# Mutating a minibinder against a B12-binding domain

A phenylalanine in a target loop offers a greasy foothold beside a helix lined with small and polar side chains. This site belongs to a B12-binding domain-containing protein from the Terrabacteria group, and an 89-residue minibinder meets it with two helices. All structures and outcomes here are computed predictions, not laboratory measurements.

Target sequence: MTVIGAAIESDAHTVGIDAIFNAKGFAGHYGLERFPAFRTLNLGAQVSCEALLRRAAAEQAEAILVSQVVTQKNVHIHNLTKLIELAEAEDVRDRYLFIVGGPRISHAFAKELGYDAGFGPGSTASTVASYLAQELIARKGSVS

Starting binder: SNEEEEELEEEQFDQLLPVYDDLMAEDDKNIAEVNKLVAAAGGDDAAILAIFKDLDKIQQPAQRVFMRRMNAVNEKFEKLFEELERRNQ

Modelled complex:
Amino acid sequence: MTVIGAAIESDAHTVGIDAIFNAKGFAGHYGLERFPAFRTLNLGAQVSCEALLRRAAAEQAEAILVSQVVTQKNVHIHNLTKLIELAEAEDVRDRYLFIVGGPRISHAFAKELGYDAGFGPGSTASTVASYLAQELIARKGSVS
Amino acid sequence: SNEEEEELEEEQFDQLLPVYDDLMAEDDKNIAEVNKLVAAAGGDDAAILAIFKDLDKIQQPAQRVFMRRMNAVNEKFEKLFEELERRNQ
């Protein structure tokens, strides 16, 4: 299972995406790359929506995870919406699970913006891994 | 006001770091255990799904501790930011 991750906007809060995806670890803590079932690609911060979708296609990703931390002036809503609208405009929305994490994110809010899931405070690599395993394994084995 | 606001944000971040670090340390233990169980499952998808569902449950105590600690820090700094805003108006 291939997962690609990025922070769309960058400030001191890249900790979230680095903690989940960082192959070299964050303060000695490793993320999703510790689960053998996942191939993870962390694009880091300040990644444009266009670059994210281009890389997801090139790597044949099955899920896209975006970290969002900056909420001032609703910048996060704009950026998160842009990604989904771009994916819909390019007719690739259904190619990926779109997942968002951040301190102000809830599952209901993420679904309202057009995402498949949202992970708020207290979410970890295990939280995301559990969701991905349930969605991707179940889809492969039973619902199609 | 920008300098004072940035100082408070830095202080809040510094107080949140150990709260995040403790949660991640607990998650490292959970990941290690899950990987042992998944290896023993031998590719059985139903067993693997059950292991990941149990991971959701196993995380909850540490997540509750994290939420309590994070909320305490954020509430303290919310009051400090409100006080700063009043002084700058």

Each round mutates the current lead, initially the starting binder, and only a predicted improvement is carried forward.

## Round 1: Asn35Ile and Met70Val

Binder Asn35, in helix 1, hydrogen-bonds to the backbone of target Arg34, while Met70, in helix 2, touches target Pro121. There is reason to expect that these mutations together leave binding about the same. Ile35 rests against Arg34, and Val70 has no steady target contact, so neither original interaction appears essential.

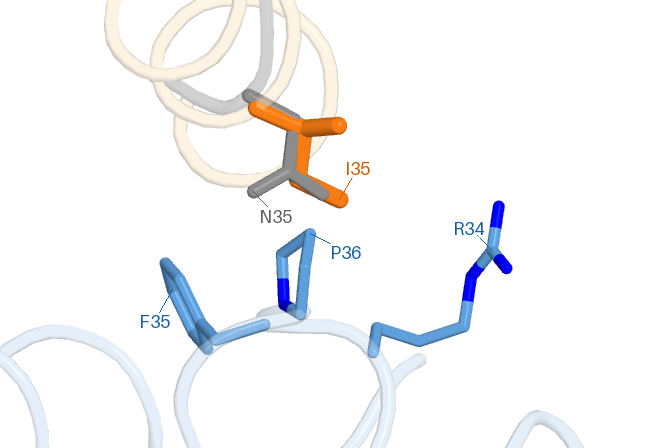
Asn35Ile, with the old side chain gray, the new one orange and target Arg34, Phe35 and Pro36 blue. Each close-up shows one of several predicted models, with close polar atoms joined by dashes; the text goes by what most predictions agree on, which may be fewer bonds.

## Round 2: Gln59Tyr

Gln59, in binder helix 2, hydrogen-bonds to target Thr124 and Thr127 and lies against Ser126 and Thr127. With Gln59Tyr, the modelled complex seems far more loosely bound. No reliable pose emerges, but the ring may be too bulky here.

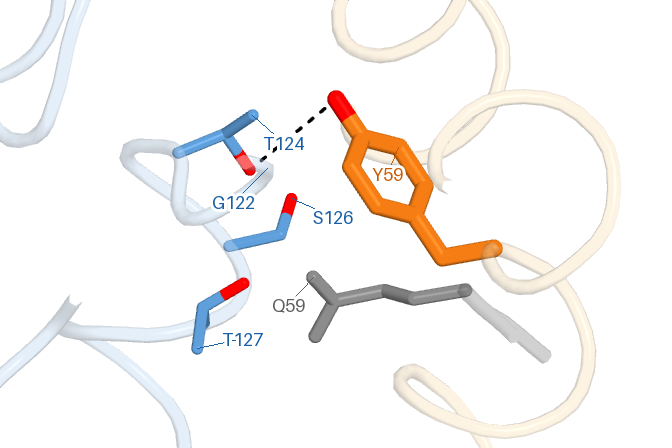
Gln59Tyr beside target Thr124, Ser126 and Thr127.

## Round 3: Phe66Trp

Further along helix 2, Phe66 covers target Pro121 and Gly122. If Phe66Trp is made, the binder is predicted to bind worse. Its placement is uncertain; perhaps the larger ring system fits this loop poorly.

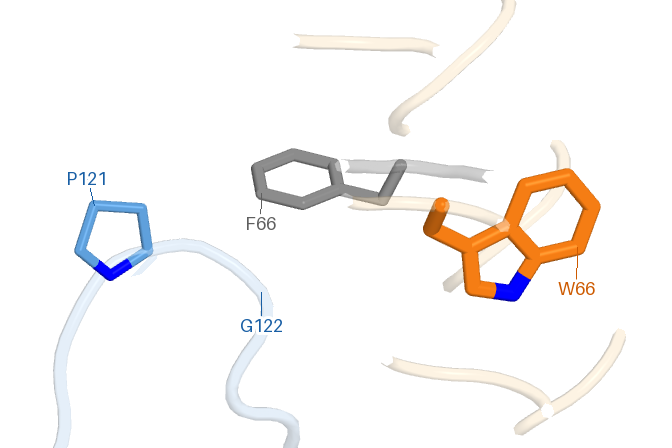
Phe66Trp beside target Pro121 and Gly122.

## Round 4: Phe66Met

A flexible chain now replaces the ring over target Pro121 and Gly122. All told, the Phe66Met variant is expected to bind more weakly. Its contacts cannot be assigned confidently, but hydrophobicity alone seems insufficient.

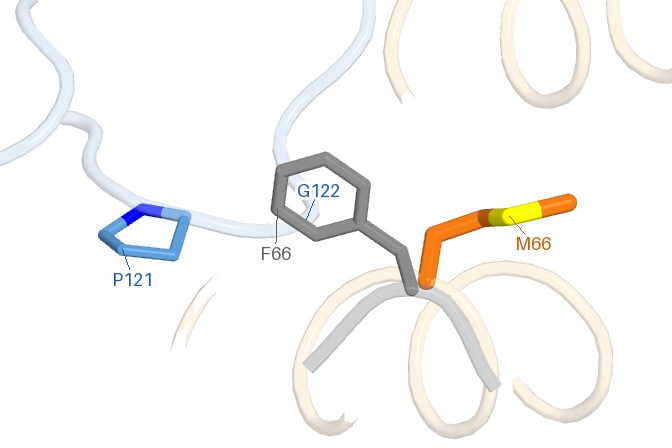
Phe66Met beside target Pro121 and Gly122.

## Round 5: Leu49Asp

Leu49, in binder helix 2, nestles against target Gln134 and Ile137. There is reason to expect that Leu49Asp makes binding much weaker. The prediction yields no dependable arrangement. A short, charged side chain probably makes a poor partner for nonpolar Ile137.

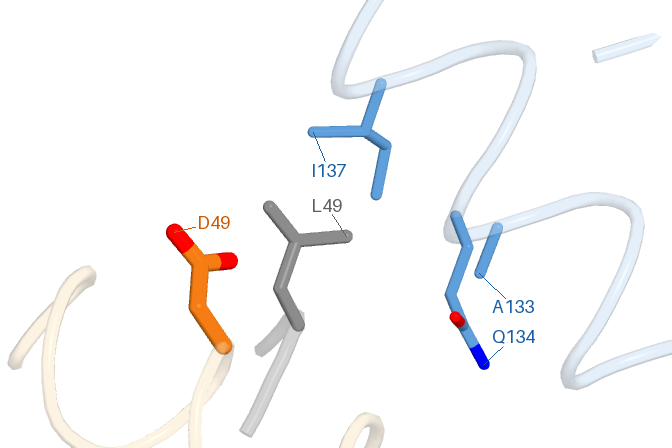
Leu49Asp laid onto the earlier design's pose, near target Ala133, Gln134 and Ile137.

## Round 6: Phe66Tyr

This mutation adds a hydroxyl to the ring covering target Pro121 and Gly122. With Phe66Tyr, the computed complex seems about as tightly bound. Tyr66 keeps the Gly122 contact but loses Pro121. A six-membered aromatic ring plausibly suits the backbone that glycine leaves exposed.

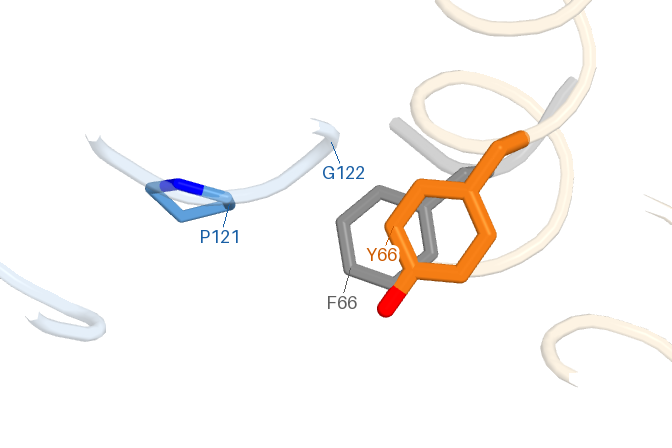
Phe66Tyr beside target Pro121 and Gly122.

## Round 7: Phe66Ile

The current lead still has Phe66 on target Pro121 and Gly122. If isoleucine replaces it, the binder is predicted to bind far worse. No trustworthy pose results, though a branched aliphatic chain presumably cannot mimic a flat ring.

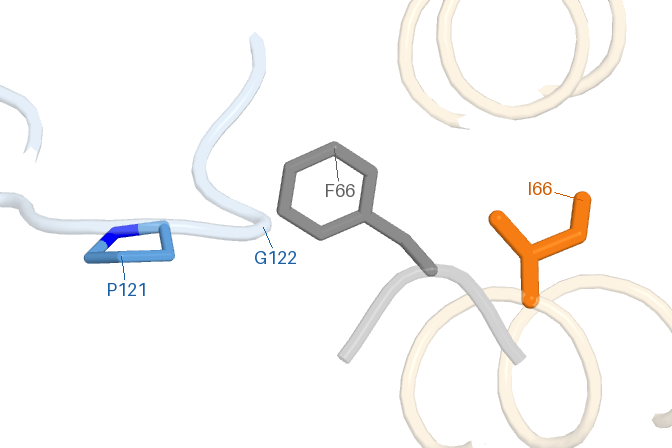
Phe66Ile beside target Pro121 and Gly122.

## Round 8: Asp28Val

Asp28, in binder helix 1, touches and hydrogen-bonds to target His29 and forms a salt bridge with Arg34. All told, the Asp28Val variant is expected to bind much as before. Val28 keeps only the packing against His29, and binder Tyr20 picks up target Phe26. The lost polar interactions may be worth little in competition with water.

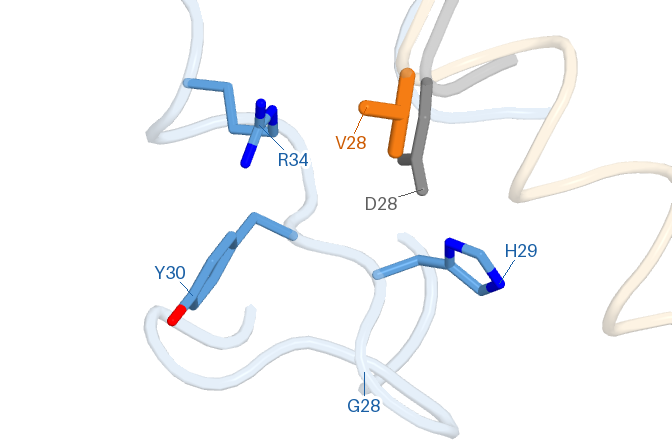
Asp28Val beside target His29, Tyr30 and Arg34.

## Round 9: Asp56Gln and Pro61Ala

In binder helix 2, Asp56 hydrogen-bonds to target Ser130 and Gln134, while Pro61 makes no lasting target contact. There is reason to expect that the pair makes binding stronger, and both enter the current lead.

Gln56 bonds to Gln134, and Ala61 stays off the interface. Binder Gln59 and Gln63 gain hydrogen bonds to the target backbone at Gly122 and Pro121, respectively, while some helix 1 contacts disappear. Glutamine may offer better reach, or removing proline may steady the helix; neither mutation can take sole credit.

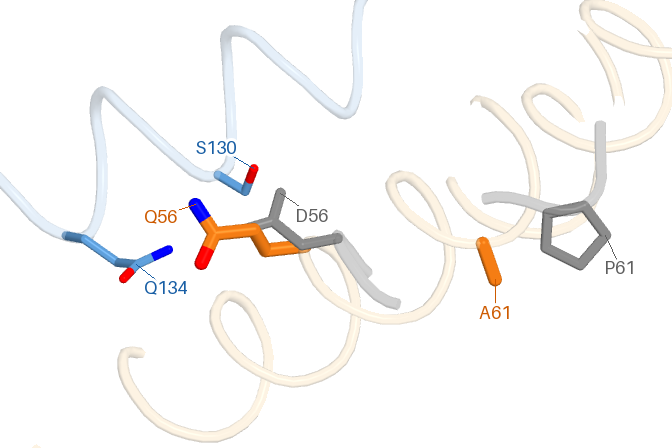
Asp56Gln and Pro61Ala, with target Ser130 and Gln134.

## Round 10: Leu55Asn

Leu55, in binder helix 2, presses against target Ser126 and the loop phenylalanine, Phe35. With Leu55Asn, the modelled complex seems far more loosely bound. Asn55 instead hydrogen-bonds to target Ser130, and binder Gln59 loses its hold on target Gly122 and Thr127. The new bond probably cannot repay the lost hydrophobic packing on Phe35.

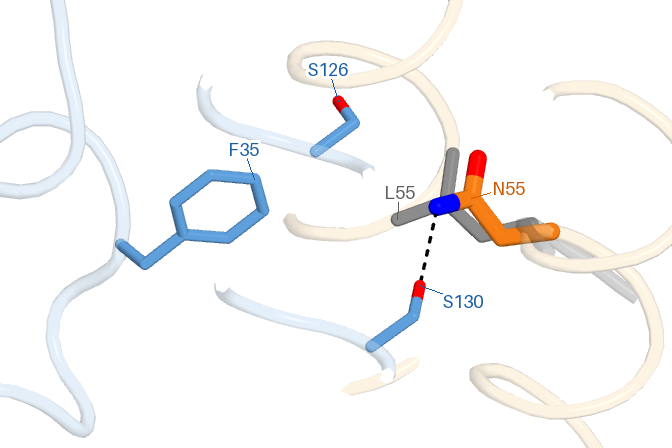
Leu55Asn beside target Phe35, Ser126 and Ser130.

## Round 11: Lys53Arg

Lys53, in binder helix 2, leans on target Gln134. If Lys53Arg is made, the binder is predicted to bind about equally well. Arg53 makes the same contact, suggesting that either long, positive side chain serves.

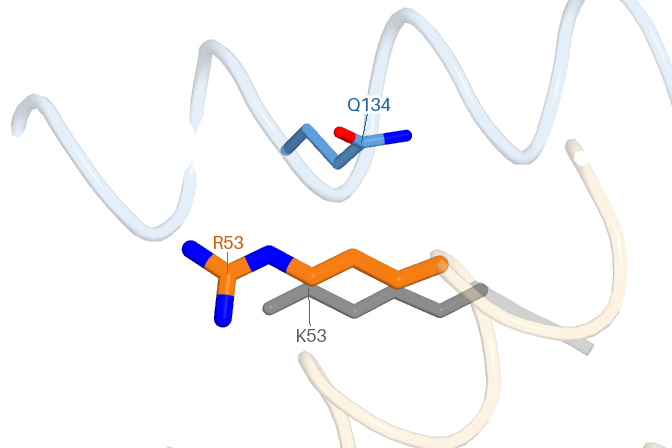
Lys53Arg beside target Gln134.

## Round 12: Gln56Glu

Binder Gln56 hydrogen-bonds to target Gln134. All told, the Gln56Glu variant has about the same expected affinity, so glutamine stays. Glu56 preserves the bond, which suggests that charge matters little at this side-chain length.

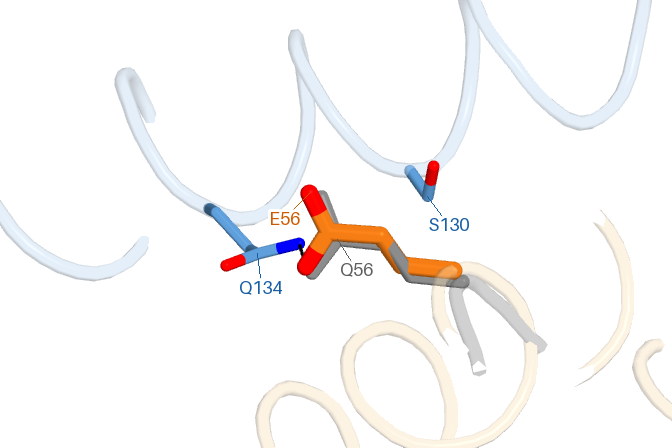
Gln56Glu beside target Ser130 and Gln134.

## Round 13: Asp27Glu and Gln56Glu

Asp27, in binder helix 1, hydrogen-bonds to target Thr124 and Ser126, and Gln56 to target Gln134. There is reason to expect that these mutations make binding weaker.

Both glutamates keep those bonds, and Glu27 adds backbone bonds to target Ala125 and Ser126. However, binder Met24, Leu49 and Phe66 lose contact with target Thr124, Ile137 and Pro121, respectively. Since Gln56Glu alone is roughly neutral, Asp27Glu is the likely cause, its extra length perhaps shifting the binder.

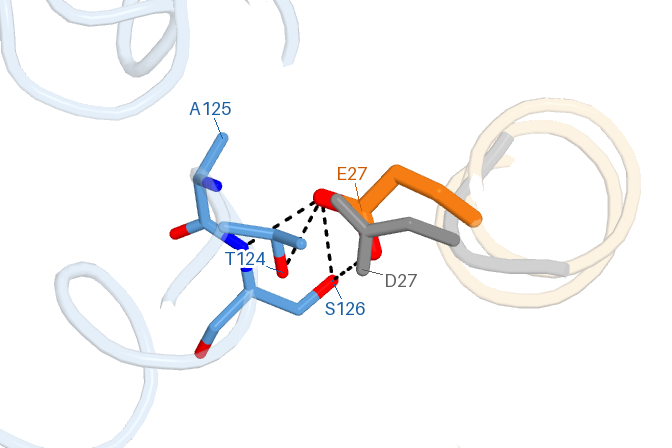
Asp27Glu beside target Thr124, Ala125 and Ser126.

## Round 14: Asp27Gly

This mutation removes the side chain bonded to target Thr124 and Ser126. With Asp27Gly, the computed complex seems much more loosely bound. Gly27 only grazes Ser126. Aspartate probably suits the start of this target helix, where negative charge is generally welcome, and glycine may also destabilize the binder's own helix.

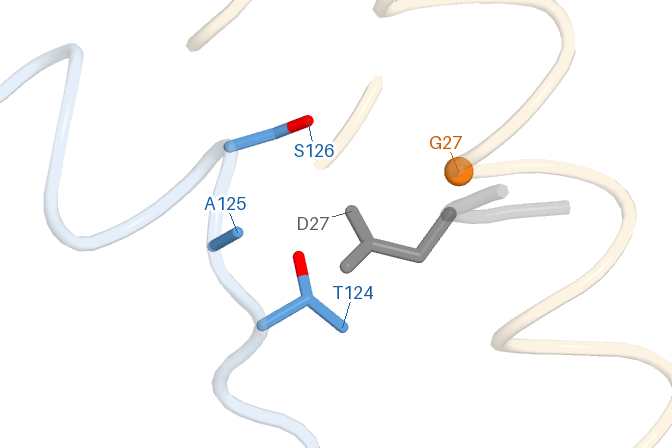
Asp27Gly beside target Thr124, Ala125 and Ser126.

## Round 15: Leu49Phe

Binder Leu49 still rests on target Gln134 and Ile137. If Leu49Phe is made, the binder is predicted to bind better, and this variant becomes the current lead. Phe49 keeps both partners, while binder Asp45 and Ile48 now also reach Ile137. A broader nonpolar surface likely buries this patch more fully.

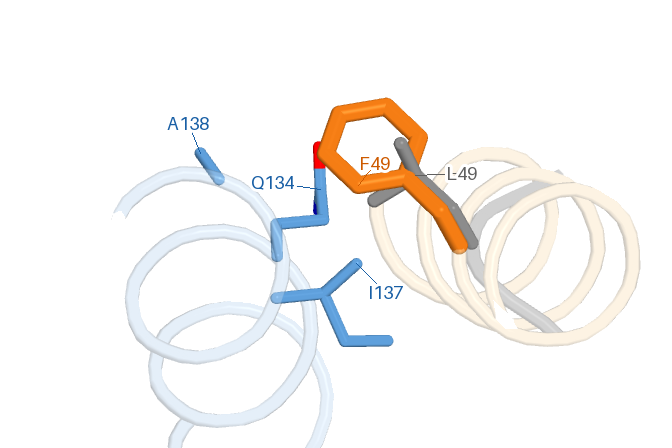
Leu49Phe beside target Gln134, Ile137 and Ala138.

## Round 16: Gln59Ala

Binder Gln59 now hydrogen-bonds to target Thr127 and the Gly122 backbone, and lies against Ser126 and Thr127. All told, the Gln59Ala variant is expected to bind more strongly, and it is kept. Ala59 touches only Ser126, so contacts alone do not explain the gain. Alanine favors helices and may relieve crowding, consistent with tyrosine's poor showing.

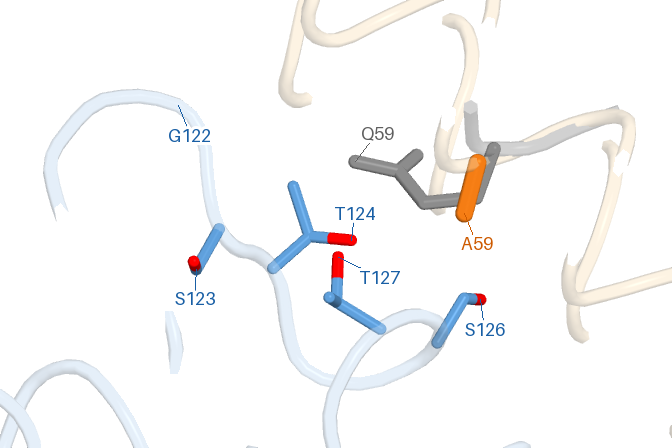
Gln59Ala beside target Gly122, Ser126 and Thr127.

## The resulting design

The best design carries Leu49Phe, Asp56Gln, Gln59Ala and Pro61Ala, and is predicted to bind far better than the start, with a confidently modelled interface.

Final binder: SNEEEEELEEEQFDQLLPVYDDLMAEDDKNIAEVNKLVAAAGGDDAAIFAIFKDLQKIAQAAQRVFMRRMNAVNEKFEKLFEELERRNQ

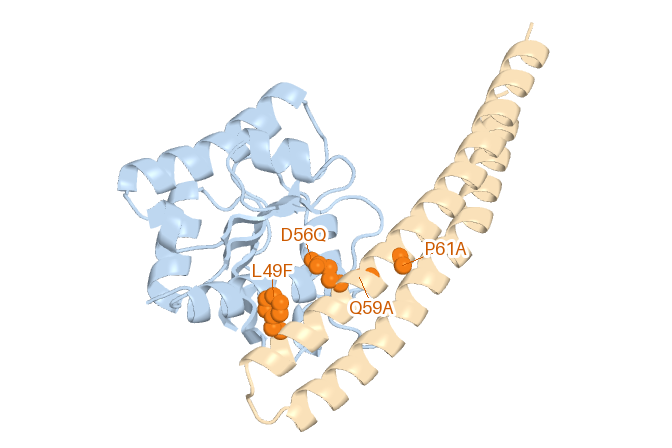
The whole final complex, with the target pale blue, the binder pale orange and the mutated side chains as orange spheres.

## What this target wants

The predictions favor hydrophobic cover for target Phe35, supplied by binder Ile31, Val34, Phe52 and Leu55, though only Leu55 is probed here. They also favor a large nonpolar residue at binder position 49 against target Ile137, and phenylalanine or tyrosine at 66 over target Gly122.

Among polar contacts, they prefer aspartate at binder position 27, bonded to target Thr124 and Ser126. Glutamine or glutamate serves at 56, alongside alanine at 61, and small alanine is the best residue tried at 59. Positions 28, 35, 53 and 70 tolerate the substitutions tried.

The predictions argue against short polar residues at 49 or 55, a bulky ring at 59, lengthening or removing the side chain at 27, and tryptophan or aliphatic replacements at 66.